# A nanobody against the regulatory protein MerR

The site on MerR, a regulatory protein from Actinomycetes, posed a problem of mixed chemistry. Its helices and a neighbouring loop placed hydrophobic side chains among acids and arginines, so a binder had to cover nonpolar surface while accommodating charges that are costly to take out of water. All structures and binding outcomes here were computed, and none came from an assay.

Target sequence (possibly a single domain): MTIRYLPVHQPRRRIGHDEFARRSGIHPDLLRRFVALGLLRASRDADGRLWFPPGEIATMARMERLRRGLSLNYAALGLVIELLDRIAELEGALRRRRHADPRPHDAGRSA

Starting nanobody (VHH): QLQLVESGGGLVQAGGSMRLSCAASGTITNYAMGWHRQAPGKQRELVARIGNYLTYYDDSVKGRFTISRDNTKNTVYLQMNSLKVEDTAVYYCAALERIILYSGGPPRDYWGQGTQVTVSS

Structure prediction before any mutation:
């Protein structure tokens, strides 16, 4: 791993629950459900209030495009995303095994 | 940067039980969490994995091990029952960040330092 692009900038501030709802266009009650389902990243403060990373607005937009494009309900969306992440993980593991082992190696899979 | 710390390892007799814990430094809800193990001279292998919808067990541990998560405590557990000598290994907690929605780059993962489990006959 090399040095990533780490500019000397002020960290973007986290977005509160109400601001996130306004900017994303998602009903505030649904945001709590999305966090509980693992669809959105959030942190909680001492009072239990939700705070979102600034980039999570874009994440929400991408999820909505996928949901609409495949006509999914939100439970199905979560499952589809989890499956896609698992596929990416397995493909990465297979690539690492092939580069570590000489061909033609037909080793078992790892995850 | 998520940090993971395993605990609960040690020495146990074959047939016994042990519970491993993995404490995360932050919220784990959006991660797929897992336990991997590495026996001496062997490659690290996935033991169990838990997402929000799917749970996976390696065939060698099905029916004996149970993975669970408590998102409110940012903790993942591995209950290991009916332990066998071949379960002896260093056990690692892992978190796989959900990245398919962010970029398309390779998956990022985070690992703990590991905890030794030794099963004596």
């Amino acid at each position: 791993m090399t040095i990533r692009y780490l500019p000397v900038h002020q960290p973007r501030r986290r977005i509160g629950h109400d601001e996130f709802a306004r900017r994303s266009g998602i009903h505030p009650d649904l945001l709590r459900r999305f966090v509980a389902l693992g669809l959105l990243r959030a942190s909680r403060d001492a009072d239990g209030r939700l705070w979102f990373p600034p980039g999570e607005i874009a994440t929400m937009a991408r999820m909505e495009r996928l949901r609409r494009g495949l006509s999914l309900n939100y439970a199905a969306l979560g499952l589809v995303i989890e499956l896609l992440d698992r596929i990416a993980e397995l493909e990465g593991a297979l690539r690492r095994r092939r580069h570590a082992d000489p061909r033609p190696h037909d080793a078992g899979r790892s995850a | 940067q998520l940090q993971l710390v395993e605990s609960g390892g040690g020495l146990v007799q074959a047939g016994g039980s042990m519970r491993l814990s993995c404490a995360a430094s932050g919220t784990i809800t959006n991660y797929a969490m897992g336990w991997h193990r590495q026996a001496p001279g062997k490659q690290r292998e996935l033991v169990a994995r838990i997402g929000n919808y799917l749970t996976y067990y390696d065939d060698s541990v099905k029916g004996r091990f149970t993975i669970s998560r408590d998102n409110t405590k940012n903790t993942v557990y591995l209950q290991m029952n009916s332990l066998k000598v071949e379960d002896t290994a260093v056990y690692y907690c892992a978190a796989l960040e959900r990245i398919i929605l962010y970029s398309g780059g390779p998956p990022r993962d985070y690992w703990g330092q590991g905890t030794q489990v030794t099963v004596s006959s």

Numbering is sequential along each chain and follows no antibody scheme. In the starting model, the binder's CDR1 lay against target R41, CDR2 gathered around target E82, and CDR3 reached from target D85 across to R62 and M63. Each round was built on, and compared with, the best design up to that point, called the working design.

## Round 1: I100V

I100V, in CDR3, was predicted to be an affinity-neutral change. Like isoleucine, valine rested against target L84 and D85 and hydrogen-bonded to D85 through its backbone. The extra carbon of isoleucine therefore seemed to contribute little. The starting sequence remained the working design.

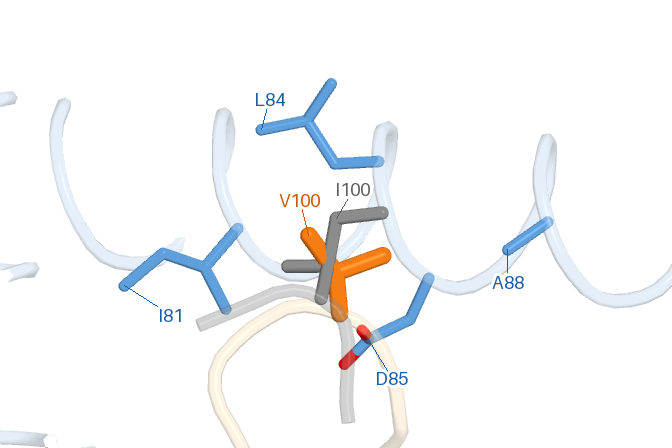
I100V beside target I81, L84, D85 and A88, with the old side chain in gray, the new one in orange and target residues in blue. Dashes in these pictures mark polar contacts in a single prediction; the description keeps to bonds found in a majority of the models.

## Round 2: N30V/R49D

N30V/R49D appeared to impair predicted binding severely and was dropped. Binder N30 had touched target R41, while binder R49 had formed a salt bridge with target E89, close to the like charge of R86. The variant could not be placed reliably on the target. An aspartate facing E89 may have been repelled, but neither mutation was tried alone.

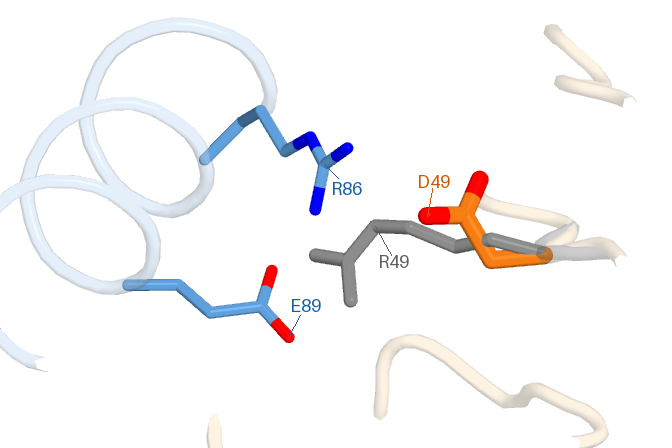
R49D near target R86 and E89, with the variant laid onto the earlier design's pose.

## Round 3: T29L/R98L

With T29L/R98L, modelled binding deteriorated relative to the working design, which was kept. Binder T29 had only grazed target V35, A36 and G38, and binder R98 had made similarly light contact with target G38, L39, I81 and D85. The variant's position was uncertain, and those faint contacts did not explain the loss.

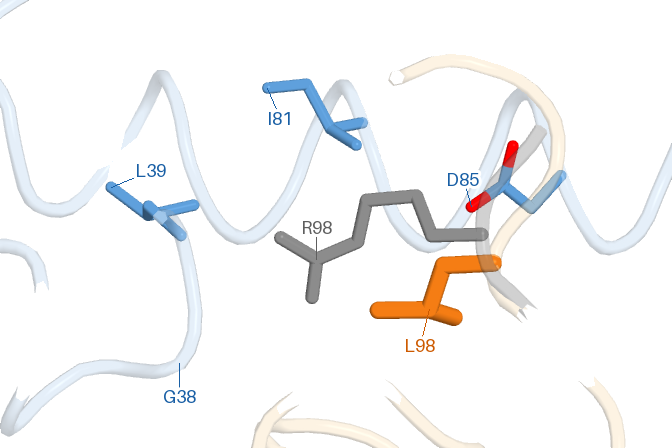
R98L with target G38, L39, I81 and D85.

## Round 4: E97Q

Swapped into the working design, E97Q boosted predicted binding. The CDR3 glutamate had formed a salt bridge with target R41, whereas glutamine made no lasting contact, so the contacts did not account for the gain. Removing a negative charge may have suited a site rich in acids. E97Q was carried forward.

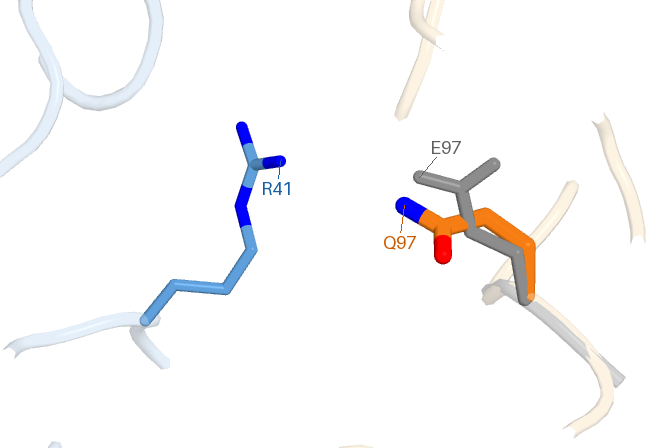
E97Q and target R41.

## Round 5: L54F

Modelling suggested that the binder lost affinity upon L54F. At this CDR2 position, both residues lay against target L79, E82 and L83 and made a backbone hydrogen bond to E82. Binder Y53 even gained a hydrogen bond to the backbone of target A75. The contacts showed no clear cause, though a rigid ring may have fitted the helix less well. Leucine stayed.

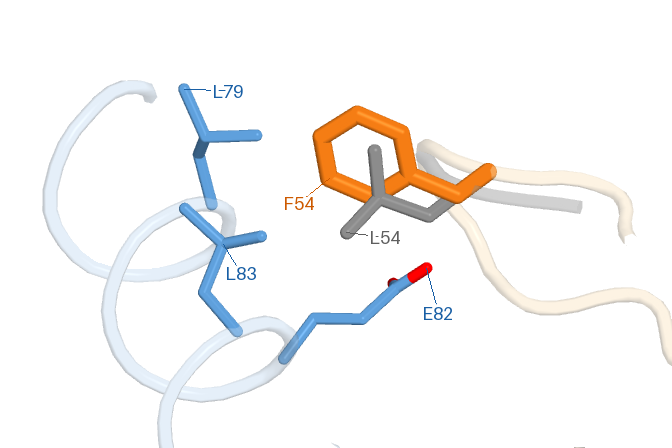
L54F with target L79, E82 and L83.

## Round 6: Y53W

In the modelled complex, Y53W was an affinity-neutral change. Tryptophan kept the tyrosine's contacts with target G78, L79 and E82 and extended to L37 and L39, while binder Y102 gained a hydrogen bond to target E56. The wider coverage brought no clear benefit, and the mutation was not adopted.

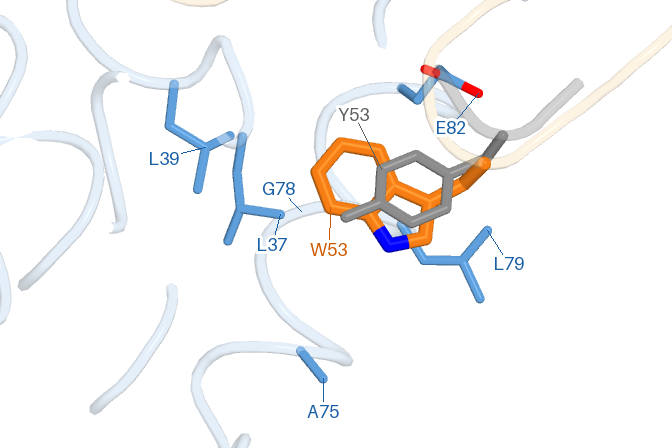
Y53W among target L37, L39, A75, G78, L79 and E82.

## Round 7: A32K/Y102G

A32K/Y102G appeared to improve computed binding, and both mutations joined the working design. In CDR1, A32 had made no stable contact, whereas lysine formed salt bridges with target D85 and E89. In CDR3, glycine gave up the tyrosine's hydrogen bond to target R41 and its packing against R41 and T59, only brushing T59 and R62.

Other contacts shifted too: binder Y53 gained a hydrogen bond to the target A75 backbone, and binder L101 lost contact with target T59 and M63. The new charge pairing was a plausible source of the gain, but its effect could not be separated from that of the glycine.

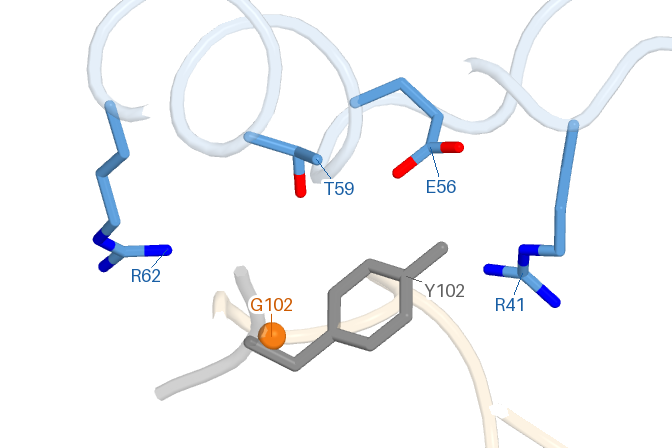
Y102G with target R41, E56, T59 and R62.

## Round 8: I99L

With I99L, predicted binding stayed about level with the working design. Leucine preserved this CDR3 position's backbone hydrogen bond to target D85 and its contact with E89, and also reached A88. The exchange of isomers seemed to matter little, and isoleucine was retained.

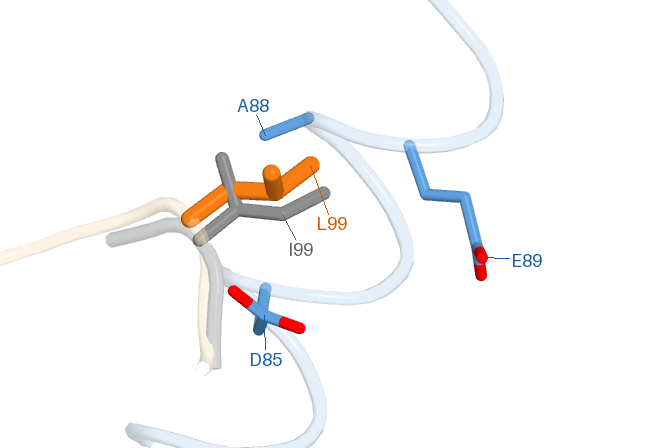
I99L beside target D85, A88 and E89.

## Round 9: I99T

Introducing I99T did not appreciably alter modelled binding. Threonine kept the backbone bond to target D85 and traded the packing against E89 for a side-chain hydrogen bond to D85. The polar contact may have offset the lost packing, or the backbone may have done most of the work. The working design was unchanged.

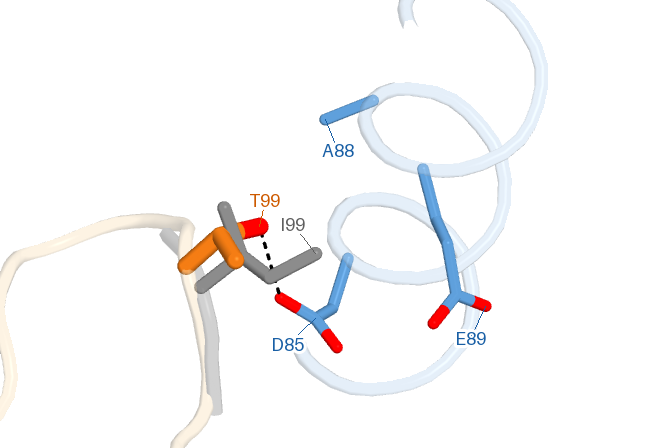
I99T beside target D85, A88 and E89.

## Round 10: G51R

Modelling indicated that the binder lost affinity upon G51R. The CDR2 glycine had scarcely met target E82, while arginine lay against E82 and R86 and formed salt bridges with D85 and E89. However, binder Y53 and R98 lost their hydrogen bonds to the target backbone at A75 and L39. The long side chain may have displaced its neighbours to reach acids already paired with binder K32. Glycine was kept.

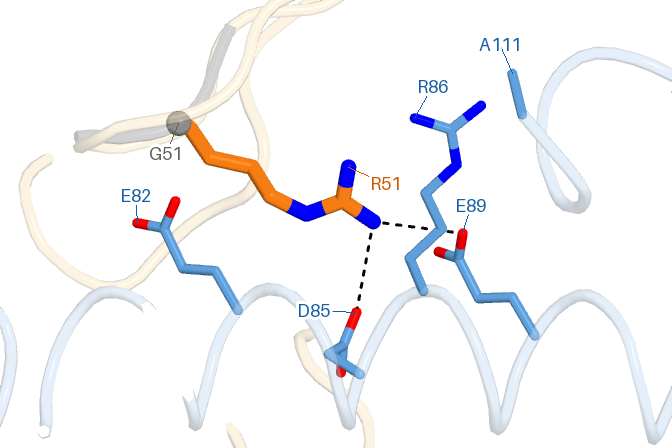
G51R with target E82, D85, R86 and E89.

## Round 11: Y53F/P106Y

Y53F/P106Y was computed to be an affinity-reducing change and was set aside. Binder F53 still covered target G78, L79 and E82 but, lacking a hydroxyl, lost the bond to the A75 backbone. Binder Y106 reached target R41 and P53, where proline had made no steady contact. Binder R98 also traded its packing against target D85 for contacts with E56 and T59, near R41. Either the missing bond or the CDR3 rearrangement could have been responsible.

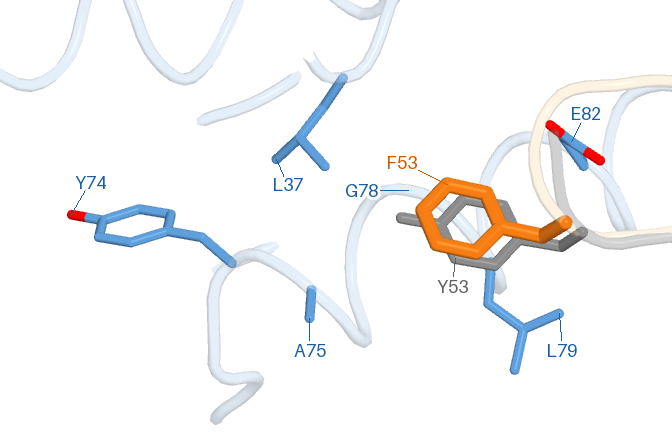
Y53F among target L37, Y74, A75, G78, L79 and E82.

## Round 12: N30Q

N30Q appeared to improve predicted binding and was carried forward. The CDR1 asparagine had rested against target G38 and R41. Glutamine kept the R41 contact and hydrogen-bonded to the backbone of target A42, probably because its extra methylene brought the amide within reach. Elsewhere, binder L101 regained contact with target M63, and binder R98 came close to the like charge of target R41.

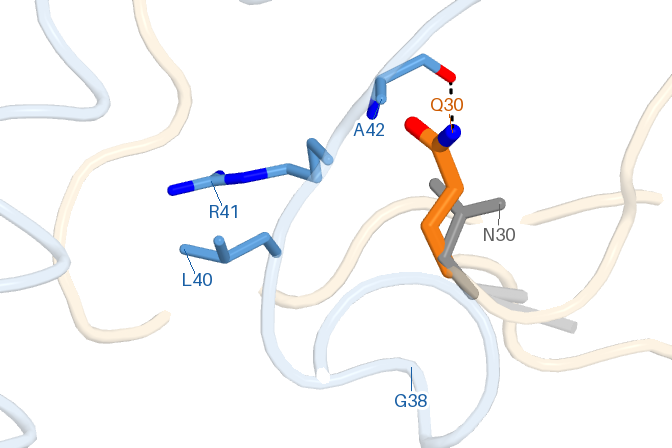
N30Q with target G38, L40, R41 and A42.

## Round 13: N52I

With N52I, computed binding deteriorated sharply, and the working design stood. The CDR2 asparagine had hydrogen-bonded to the backbone of target L37. Isoleucine kept the main-chain bond to target E82 but offered L37 and G38 only nonpolar contact. Binder T29 and Y53 also lost their bonds to the target backbone at V35 and A75, suggesting that the amide had helped to seat both CDR1 and CDR2.

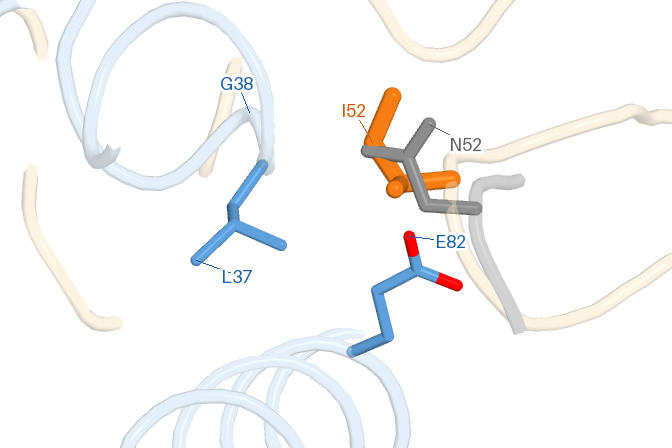
N52I with target L37, G38 and E82.

## Round 14: S103P

Placed in the working design, S103P impaired predicted binding and was not kept. The CDR3 serine had only skimmed target R41, and proline made a backbone hydrogen bond to it. Although other CDR3 residues also gained contacts, binder Q30 and Y53 lost their bonds to the target backbone at A42 and A75. Proline's restricted geometry may have reshaped CDR3 at the expense of the other loops.

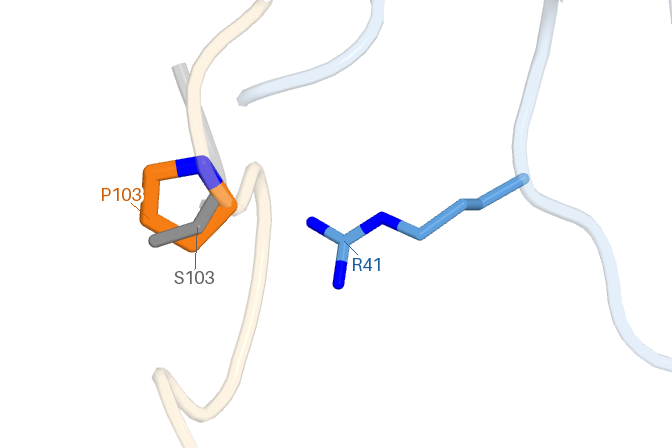
S103P and target R41.

## Round 15: Y53E/R98P

Modelling suggested a large loss of affinity upon Y53E/R98P, and the pair was discarded. Binder E53 still met target L79 and E82 but lost A75 and G78, and it set one acid beside another. Binder P98 lost the arginine's hydrogen bond to the target L39 backbone and hardly reached D85. The bonds from binder T29 and Q30 to the target backbone disappeared as well. Either mutation could have contributed.

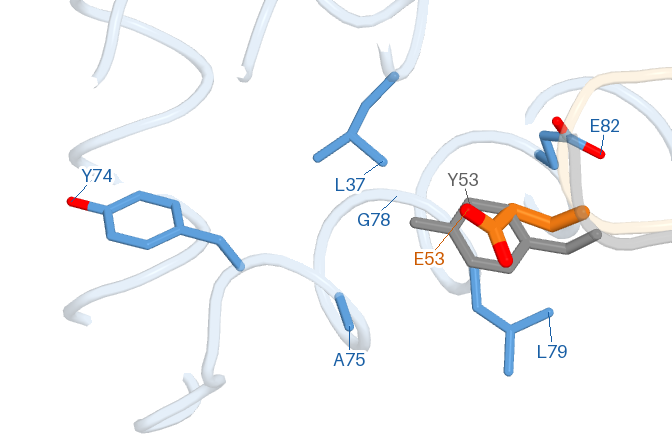
Y53E among target L37, Y74, A75, G78, L79 and E82.

## Round 16: I99Y

I99Y was predicted to be an affinity-reducing change. Tyrosine held the backbone bond to target D85 and the contact with E89, and added packing against D85, so the contacts gave no evident reason. Since leucine and threonine had been tolerated, the ring may simply have been too bulky. Isoleucine remained.

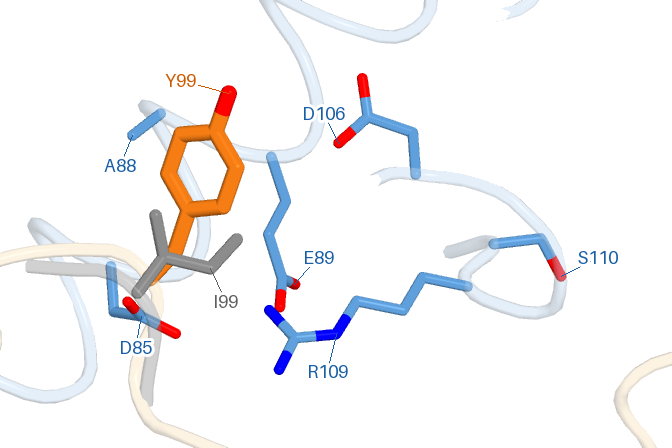
I99Y with target D85, A88, E89, D106, R109 and S110.

## Round 17: R98D

R98D appeared to impair modelled binding severely and was rejected. Arginine had hydrogen-bonded to the target L39 backbone despite lying near target R41. Aspartate lost that bond and sat against the like charge of target D85, while binder T29 lost its bond to target V35. Repulsion and the missing hydrogen-bond donor were likely causes. The leucine and proline tried here in paired mutations had also lacked the arginine's donor groups and positive charge.

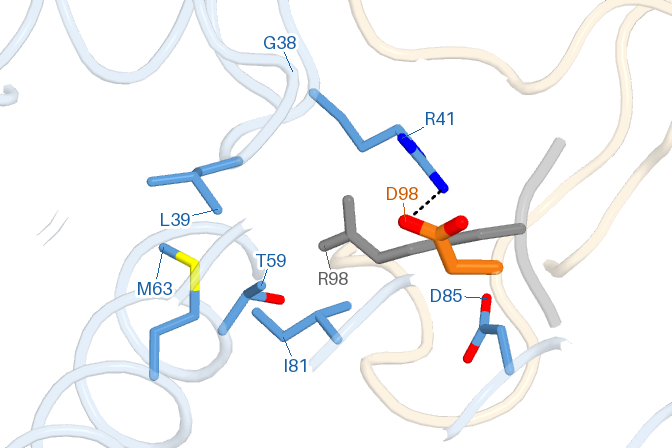
R98D with target G38, L39, R41, I81 and D85.

## Round 18: K32I/L101F

With K32I/L101F, predicted binding fell below that of the working design, and neither mutation was kept. Binder I32 lost the salt bridges to target D85 and E89. Binder F101 retained the leucine's contacts with target R62, M63 and I81 and added L66. The lost charge pairing offered a simple explanation, but a cost from the larger ring could not be excluded.

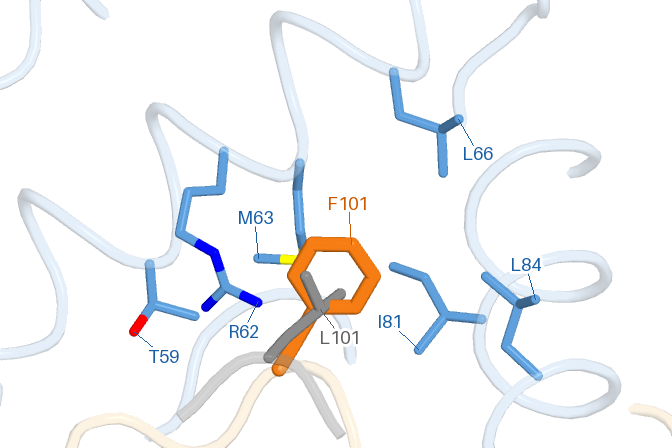
L101F among target T59, R62, M63, L66, I81 and L84.

## Round 19: I100K

Swapped into the working design, I100K weakened computed binding and was not adopted. Lysine kept the backbone bond to target D85 and the contact with L84, and reached A88, but no longer packed against I81 or D85. Given the earlier tolerance of valine, this patch seemed to prefer a branched nonpolar side chain to a long charged one.

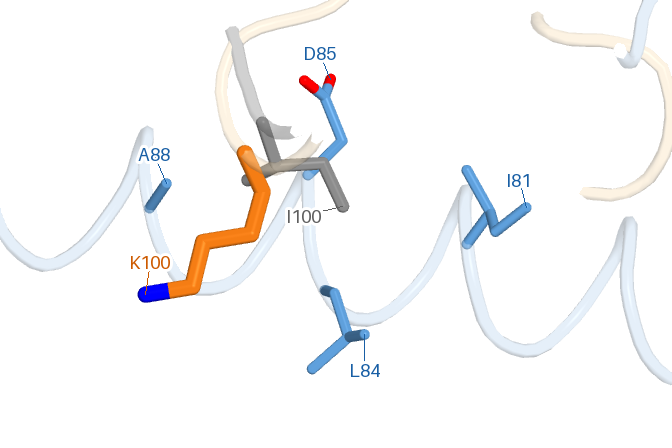
I100K beside target I81, L84, D85 and A88.

## The final design

The best design overall carried N30Q/A32K/E97Q/Y102G. It was predicted to bind far better than the starting nanobody, with moderate confidence in the modelled interface.

Final sequence: QLQLVESGGGLVQAGGSMRLSCAASGTITQYKMGWHRQAPGKQRELVARIGNYLTYYDDSVKGRFTISRDNTKNTVYLQMNSLKVEDTAVYYCAALQRIILGSGGPPRDYWGQGTQVTVSS

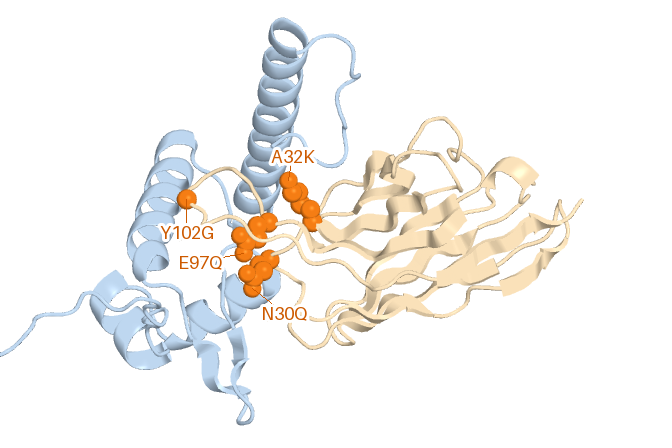
The whole final complex, with the target in pale blue, the binder in pale orange and the side chains that differ from the start as orange spheres.

## What the target wanted from a binder

The predictions favoured a binder that met the target's acidic helix with backbone hydrogen bonds and well-placed positive charge. The main chain of binder N52, Y53 and L54 engaged target E82, and that of binder I99 and I100 engaged target D85. Binder K32 paired with target D85 and E89, and binder R49 with E89, although neither position was mutated alone.

They also favoured polar side chains able to reach the target's backbone. Binder Q30, N52 and R98, bonded to target A42, L37 and L39 respectively, had the clearest support from single mutations, and binder T29 and Y53 made similar bonds. For packing, the models preferred tyrosine or tryptophan at binder position 53, leucine at 54, and isoleucine or valine at 100, with L101 covering target M63 and I81. Binder position 99 accepted isoleucine, leucine or threonine, and 97 did better as an amide than as an acid.

The largest predicted losses came with isoleucine at binder position 52, aspartate at 98, and paired mutations that put an acid at 49 or 53. The models also argued against arginine at 51, aromatic rings at 54 and 99, lysine at 100 and proline at 103. Added contacts often brought no predicted benefit, especially when they came at the cost of hydrogen bonds to the target's backbone.